The binder covers a surface of loops and a few strand residues on the NUMOD4 motif-containing HNH endonuclease from Ruminococcus sp. All structures and binding effects here come from computation, not experiment.

Target sequence: MKEIFKKVTLKGFERYSVSNYGNVRNNISGNVLSKRKASNGYLRVNLRTGTVPYEKPTVVHVHRLVAEAFLPPIEGKPYVNHIDGNKENNVVDNLEWCTPQENSEHAYRTKADYREECKVNIVKAQNRCKKKLKMIVNGKVQCVFGSKSEAAKKLGVNEKTIYNYLHGATKPIGYELLEVM

Starting design, a 68-residue helical minibinder: QKITEEERYALYYDLVDLIELTPGLSEKEREEYKEKIEKLFEKVKGMSFEEAKEEFQYLKEEFRRQFQ

Structure prediction before any mutation:
Amino acid sequence: MKEIFKKVTLKGFERYSVSNYGNVRNNISGNVLSKRKASNGYLRVNLRTGTVPYEKPTVVHVHRLVAEAFLPPIEGKPYVNHIDGNKENNVVDNLEWCTPQENSEHAYRTKADYREECKVNIVKAQNRCKKKLKMIVNGKVQCVFGSKSEAAKKLGVNEKTIYNYLHGATKPIGYELLEVM
Amino acid sequence: QKITEEERYALYYDLVDLIELTPGLSEKEREEYKEKIEKLFEKVKGMSFEEAKEEFQYLKEEFRRQFQ
């Protein structure tokens, strides 16, 4: 997916743009802003209106900037949800408008999925042959596969190709794969 | 053409935020770089935007080599 920038829609901050990948740019300097991870896991950026010297920044959530710029608004759905539960993954395809009820239900499903992963990990410890793989794009973990077989299926390659990627015989284009211990 | 105040503050804030948000710096290291940024902020008043941007980019790269 090609990176596209749109002007930030937050009133008073039109001098910034936000990309479909969650990068925020100061249109005046051309620089991409540094991101700050909040204690609750959300990524934030510092914005300034430019109306006073040495202006104290307004801190805003990246996921909200992306959704407001790229996702058509849906009446009755004021919240932004991370579909994969990863609050650092602000690619627009991972964002959706939701209700407070849907937001709570998604958090519950995410916790249930975590509990199922824990149960699966116990079984895997007993079976042990399968190691998890993490996929890294632009220096960030985009997803975790439970096995070489799962990675092969989801990436559309055979397991021999996955083996070659992990051992350096062939390098994938656009991502890295690493075994998780 | 001289850099506008709007352009000068935009370059300044980008680097101030980088310094503040980078983990692992001592208080002394942060203060030393804040002083460098303030001096550069005044120095660039007489420059074009492109010259000023190059100066700020050079300091940013120096910082990154040390702390990233």

Helix 1 makes most of the starting contacts. Binder E6 and D17 form salt bridges with target R15 and R48, respectively. Binder Y13 hydrogen-bonds to the backbone of target Y54 and E55, and binder D14 to target S29 and N31.

## Mutant 1

What does V16I+L21M+E55S do to the starting design?

Prediction: It is expected to enhance affinity. On helix 1, M21 keeps leucine's contacts with target S34 and R36 and also reaches N46, while binder E20 gains a backbone hydrogen bond with target R36. Methionine's longer, flexible chain may fit better, though its effect is not isolated. Binder positions 16 and 55 make no lasting target contact. All three replacements carry forward.

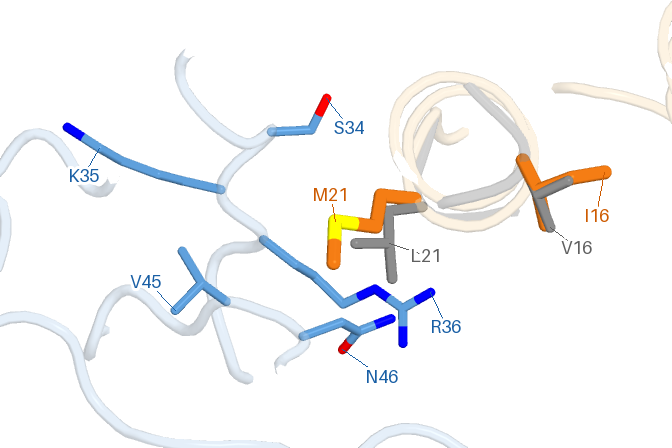
L21M and V16I with target S34, R36 and N46, showing old side chains in gray, new ones in orange and target residues in blue. In every panel, a dashed line is a polar contact in that particular model; some don't hold up in repeat predictions, and the text doesn't count them.

## Mutant 2

How does R8E+A10Y+L11I compare with the best design so far?

Prediction: A large loss is expected, and the mutant is discarded. Binder A10 and L11 previously rest on target I28 and S29, and binder R8 grazes target N138. The mutant cannot be placed reliably, so crowding by the bulky tyrosine is only a guess.

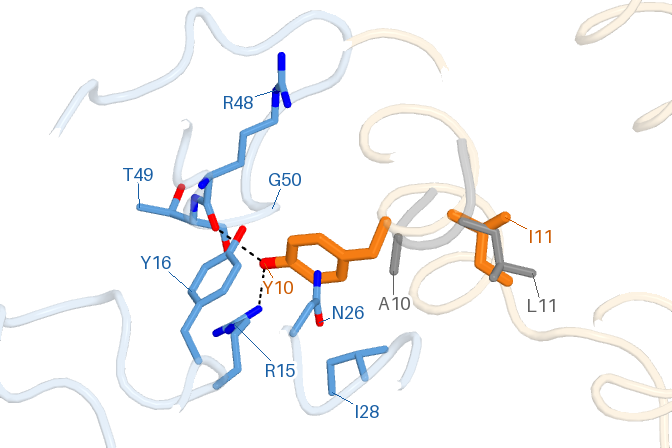
A10Y and L11I with target R15, N26 and I28.

## Mutant 3

What follows from R8K+M21L+E62A?

Prediction: Modelled binding is weaker, so M21 stays. With leucine restored, the contact with target N46 disappears, as does binder E20's backbone bond with target R36. This reversal of mutant 1 suggests that position 21 matters, although binder position 8 also loses its faint contact. Position 62 remains off the interface.

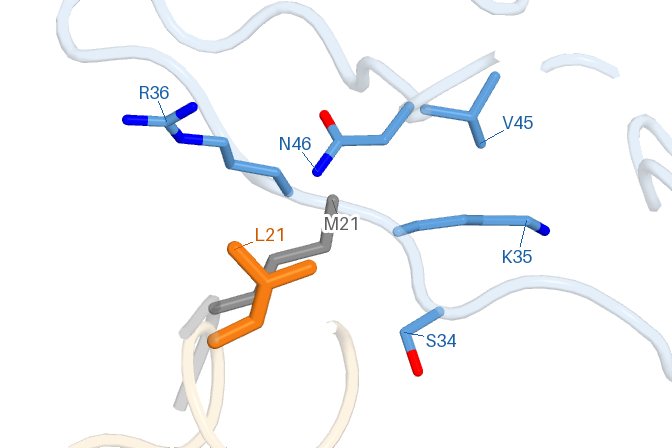
M21L with target S34, R36 and N46.

## Mutant 4

How does E7L+Y13K+E38I fare?

Prediction: It is predicted to be strongly deleterious and is not kept. No dependable pose emerges. Beforehand, binder Y13 lies against target R48 and Y54 and bonds to the loop backbone, while binder E7 and E38 touch target I28 and I173. Trading the ring for a positive charge near target R48 could be costly.

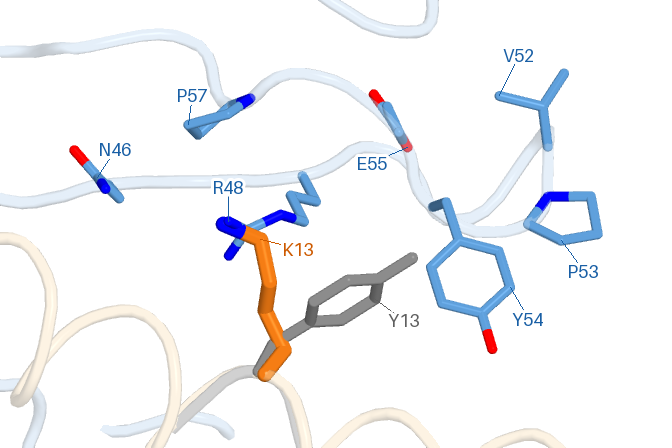
Y13K, overlaid on the earlier pose, with target R48, Y54 and E55.

## Mutant 5

What is the effect of A10E+Y13F+D17N?

Prediction: The predicted effect is strongly negative, and the mutant is dropped. Its placement is uncertain. F13 lacks the hydroxyl available for bonding to the target backbone, N17 lacks the charge that pairs with target R48, and E10 brings charge toward hydrophobic target I28. Any of these could contribute.

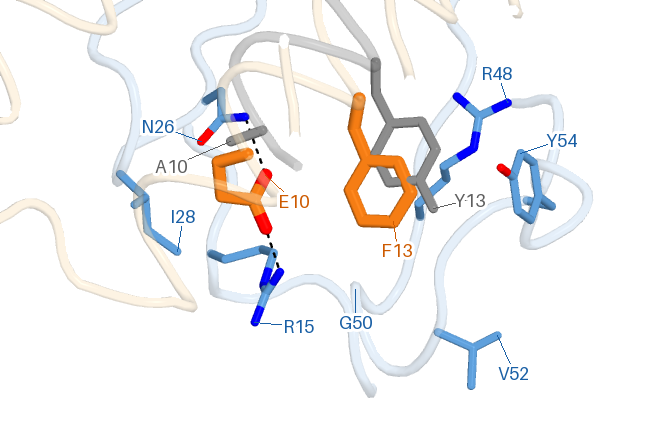
Y13F and A10E with target I28, R48 and Y54.

## Mutant 6

Does R8Y+Y12F+D17E help or hurt?

Prediction: It is expected to reduce affinity greatly and is set aside. Binder E17 bonds to the backbone of target S34, abandoning aspartate's links to N46 and R48. Binder positions 12 and 13 stop packing against target Y54, and position 8 loses its marginal contact. Glutamate's extra carbon may misplace the charge, though the replacements are not tested separately.

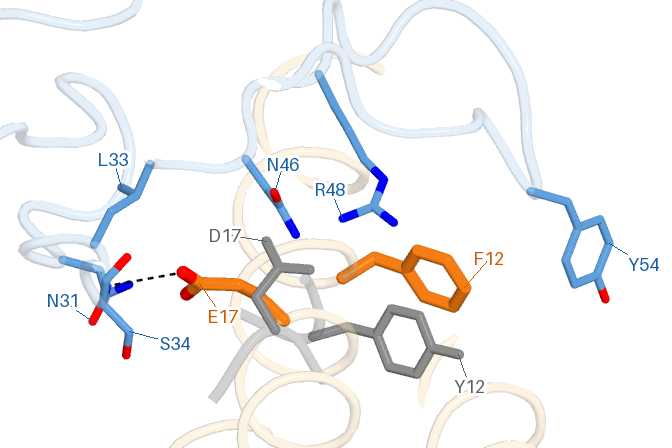
D17E and Y12F with target S34, N46, R48 and Y54.

## Mutant 7

What happens with L11F+I37V+Q57D+K60M?

Prediction: The result is a predicted gain, and all four replacements are kept. Binder F11 retains the contact with target S29. On helix 3, M60 settles against target N31, which lysine only brushes, and D57 now grazes it. Binder D14 gains packing against target N26, while binder F49 leaves target S29 and V37 stays off the interface. Better coverage of this loop may explain the gain.

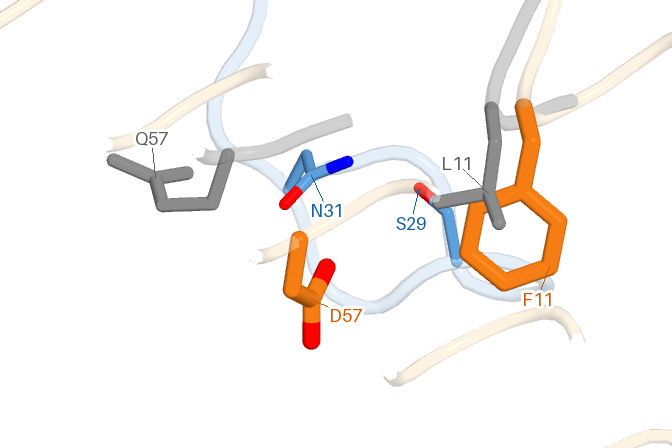
L11F and Q57D with target S29 and N31.

## Mutant 8

Where does T4S+R8F+I16V+E62V lead?

Prediction: Computed binding is much weaker, so nothing carries forward. None of these positions touches the target steadily before or after, so direct contacts do not explain the result. Elsewhere, binder E6 loses its salt bridge to target R15 and binder Y9 leaves target Y54, perhaps through shifted helices.

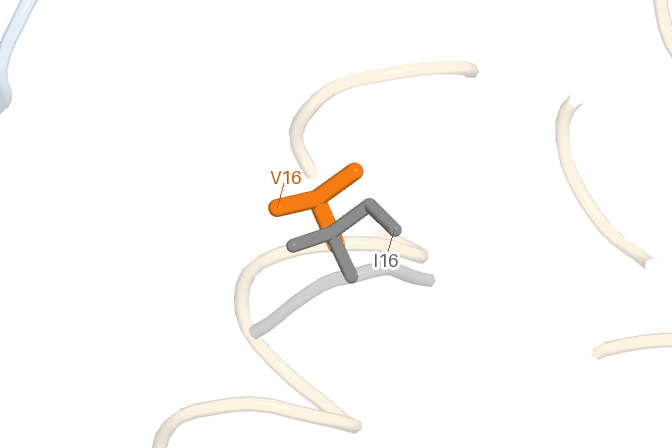
I16V, with no target residue near enough to draw.

## Mutant 9

How does the design respond to E6Q+A10L+M21F+F49W?

Prediction: This mutant is predicted to be deleterious and is dropped. Uncharged Q6 trades the salt bridge with target R15 for a bond to the backbone of target T49. The larger L10 reaches beyond target I28 to R15 and G50, while binder Y9, Y12 and Y13 all stop packing against target Y54, suggesting that helix 1 moves. F21 keeps methionine's contacts, and W49 only skims target I28.

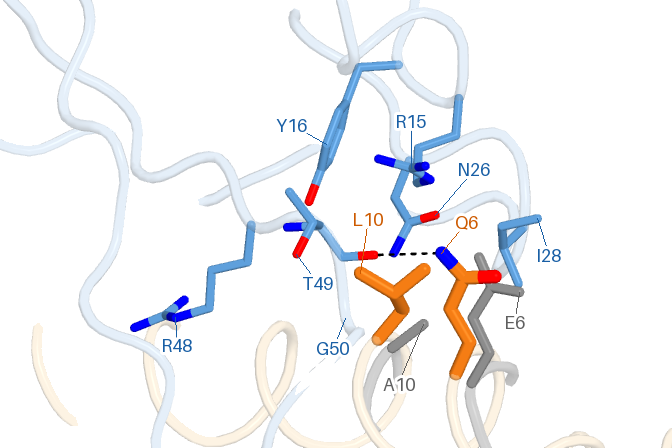
A10L and E6Q with target R15, I28, T49 and G50.

## Mutant 10

What does Y33W+F41L change?

Prediction: The pair is predicted to be beneficial and joins the best design so far. On helix 2, L41 sits against target Y54, which phenylalanine hardly reaches, and binder E38 gains a hydrogen bond to the same tyrosine. The smaller leucine may let the helix approach. Position 33 has no steady target contact but could act indirectly.

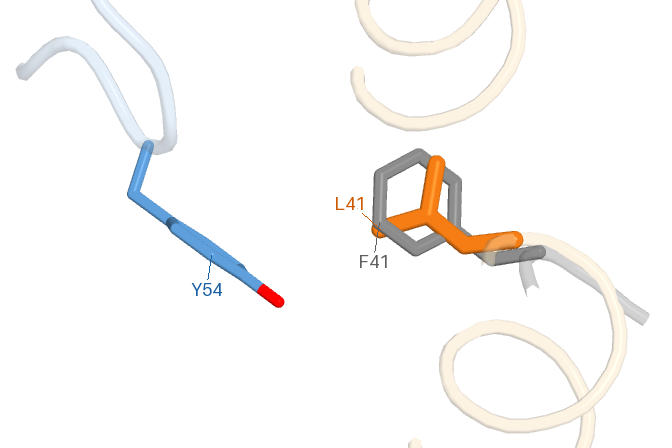
F41L with target Y54.

## Mutant 11

What comes of T4S+M21F+D57Q?

Prediction: It is predicted to be roughly neutral and is not adopted. Binder F21 adds target K35 and N46 to methionine's contacts, and binder Q57 hydrogen-bonds to target N31. Binder E20 swaps its backbone bond with target R36 for a salt bridge, while position 4 stays off the interface. Added contacts need not improve predicted binding.

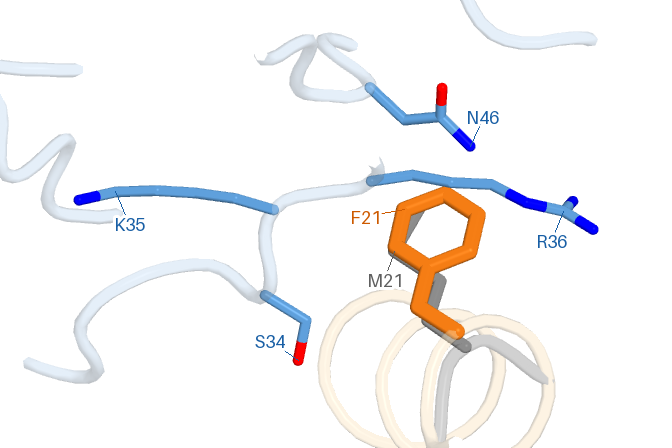
M21F with target S34, K35, R36 and N46.

## Mutant 12

How does A10L+D14N+D17Y+E38D perform?

Prediction: A large predicted loss rules it out. With no trustworthy pose, the cause is unclear. Binder D14 otherwise bonds to target N26, S29 and N31, and binder D17 to target N46 and R48, so removing both carboxylates plausibly hurts. The other replacements alter the partners of target I28 and Y54.

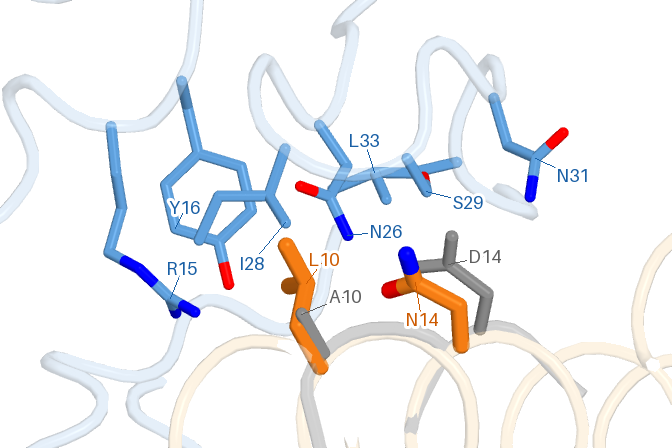
D14N and A10L, overlaid on the earlier pose, with target N26, I28, S29 and N31.

## Mutant 13

Which way does F11I+M21R move predicted binding?

Prediction: Affinity is expected to fall sharply, and neither replacement stays. Binder R21 hydrogen-bonds to target N46 but puts a positive charge beside target R36. Binder I11 scarcely reaches target S29, where phenylalanine packs. Repulsion and poorer packing may both contribute.

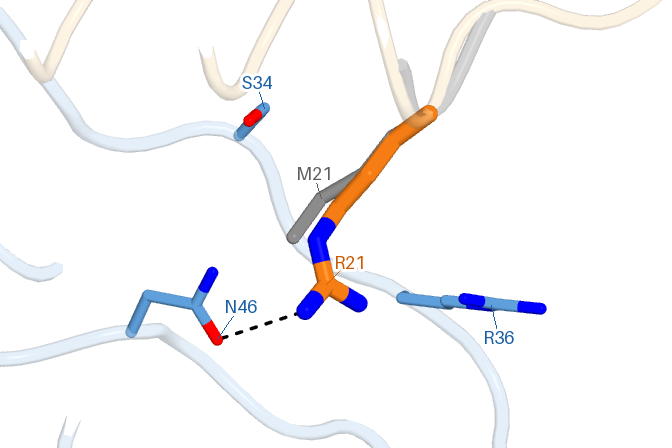
M21R with target S34, R36 and N46.

## Mutant 14

What results from F11Y+Y12F+Y13E+L41K?

Prediction: Modelled binding is far weaker, and the mutant is discarded. Binder E13 still touches target R48 but loses tyrosine's bonds to the backbone of target V52, Y54 and E55. Binder K41 barely reaches target Y54, though F12 keeps that contact. A looser hold on this loop probably outweighs Y11's new bond to the backbone of target S29.

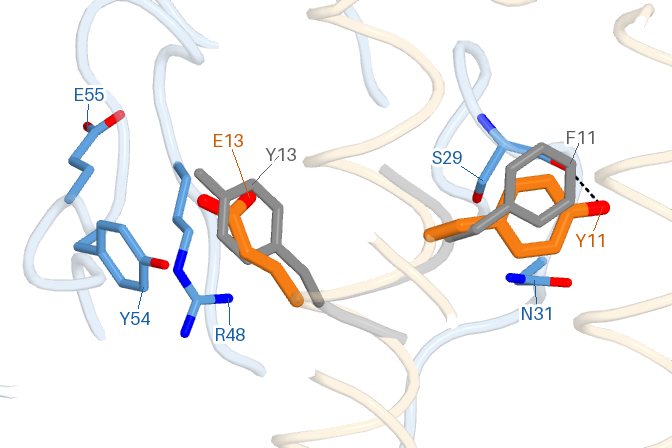
Y13E and F11Y with target S29, R48, Y54 and E55.

## Mutant 15

What is expected of E7M+M21Q+K53S?

Prediction: The predicted effect is negative, so the mutant is not kept. Binder M7 still meets target I28, but S53 loses a light touch on target S29. Binder Q21 keeps target R36 while losing S34, and binder E20's backbone bond disappears. Polar glutamine may pack less well here than methionine.

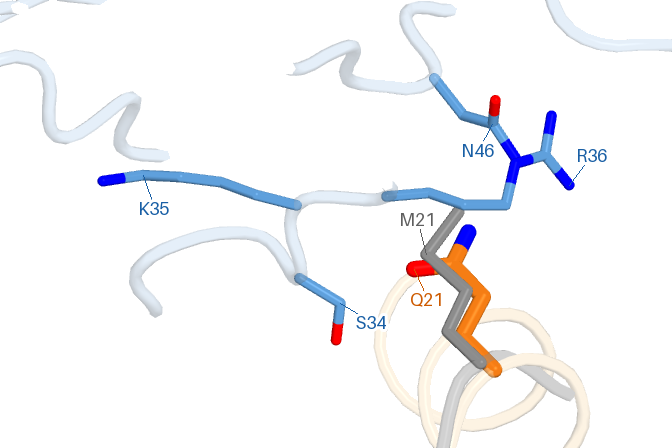
M21Q with target S34, R36 and N46.

## What the target wants

Mutant 10 is the best overall, with predicted binding far stronger than at the start. It carries V16I+L21M+E55S, L11F+I37V+Q57D+K60M and Y33W+F41L.

Final sequence: QKITEEERYAFYYDLIDLIEMTPGLSEKEREEWKEKVEKLLEKVKGMSFEEAKESFDYLMEEFRRQFQ

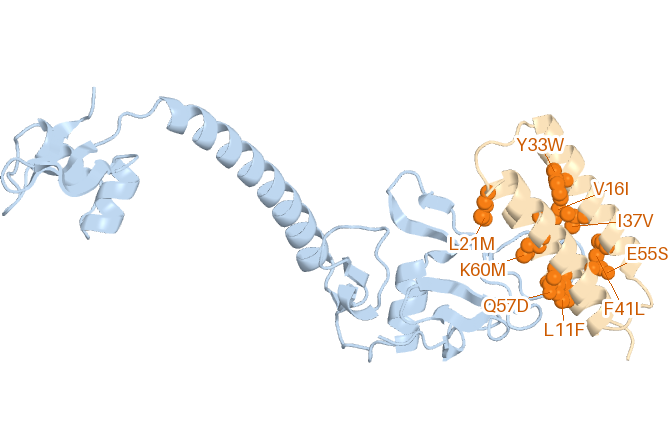
The final complex, with the target pale blue, the binder pale orange and side chains that differ from the start as orange spheres.

The predictions favor an interface carried by binder helix 1: acidic E6 facing target R15, tyrosine at 13 bonding to the backbone around target Y54, and aspartates at 14 and 17 meeting the target's N26/S29/N31 and N46/R48 patches. Small A10 appears to suit target I28.

Around this core they favor hydrophobic side chains: F11 against target S29, methionine or phenylalanine at 21 against target S34 and R36, L41 against target Y54, and M60 against target N31.

Because every mutant combines replacements, these preferences are inferences. The predictions argue against enlarging binder position 10, replacing Y13 or the interface aspartates, placing positive charge beside target R36, and assuming that positions outside the interface are free to change.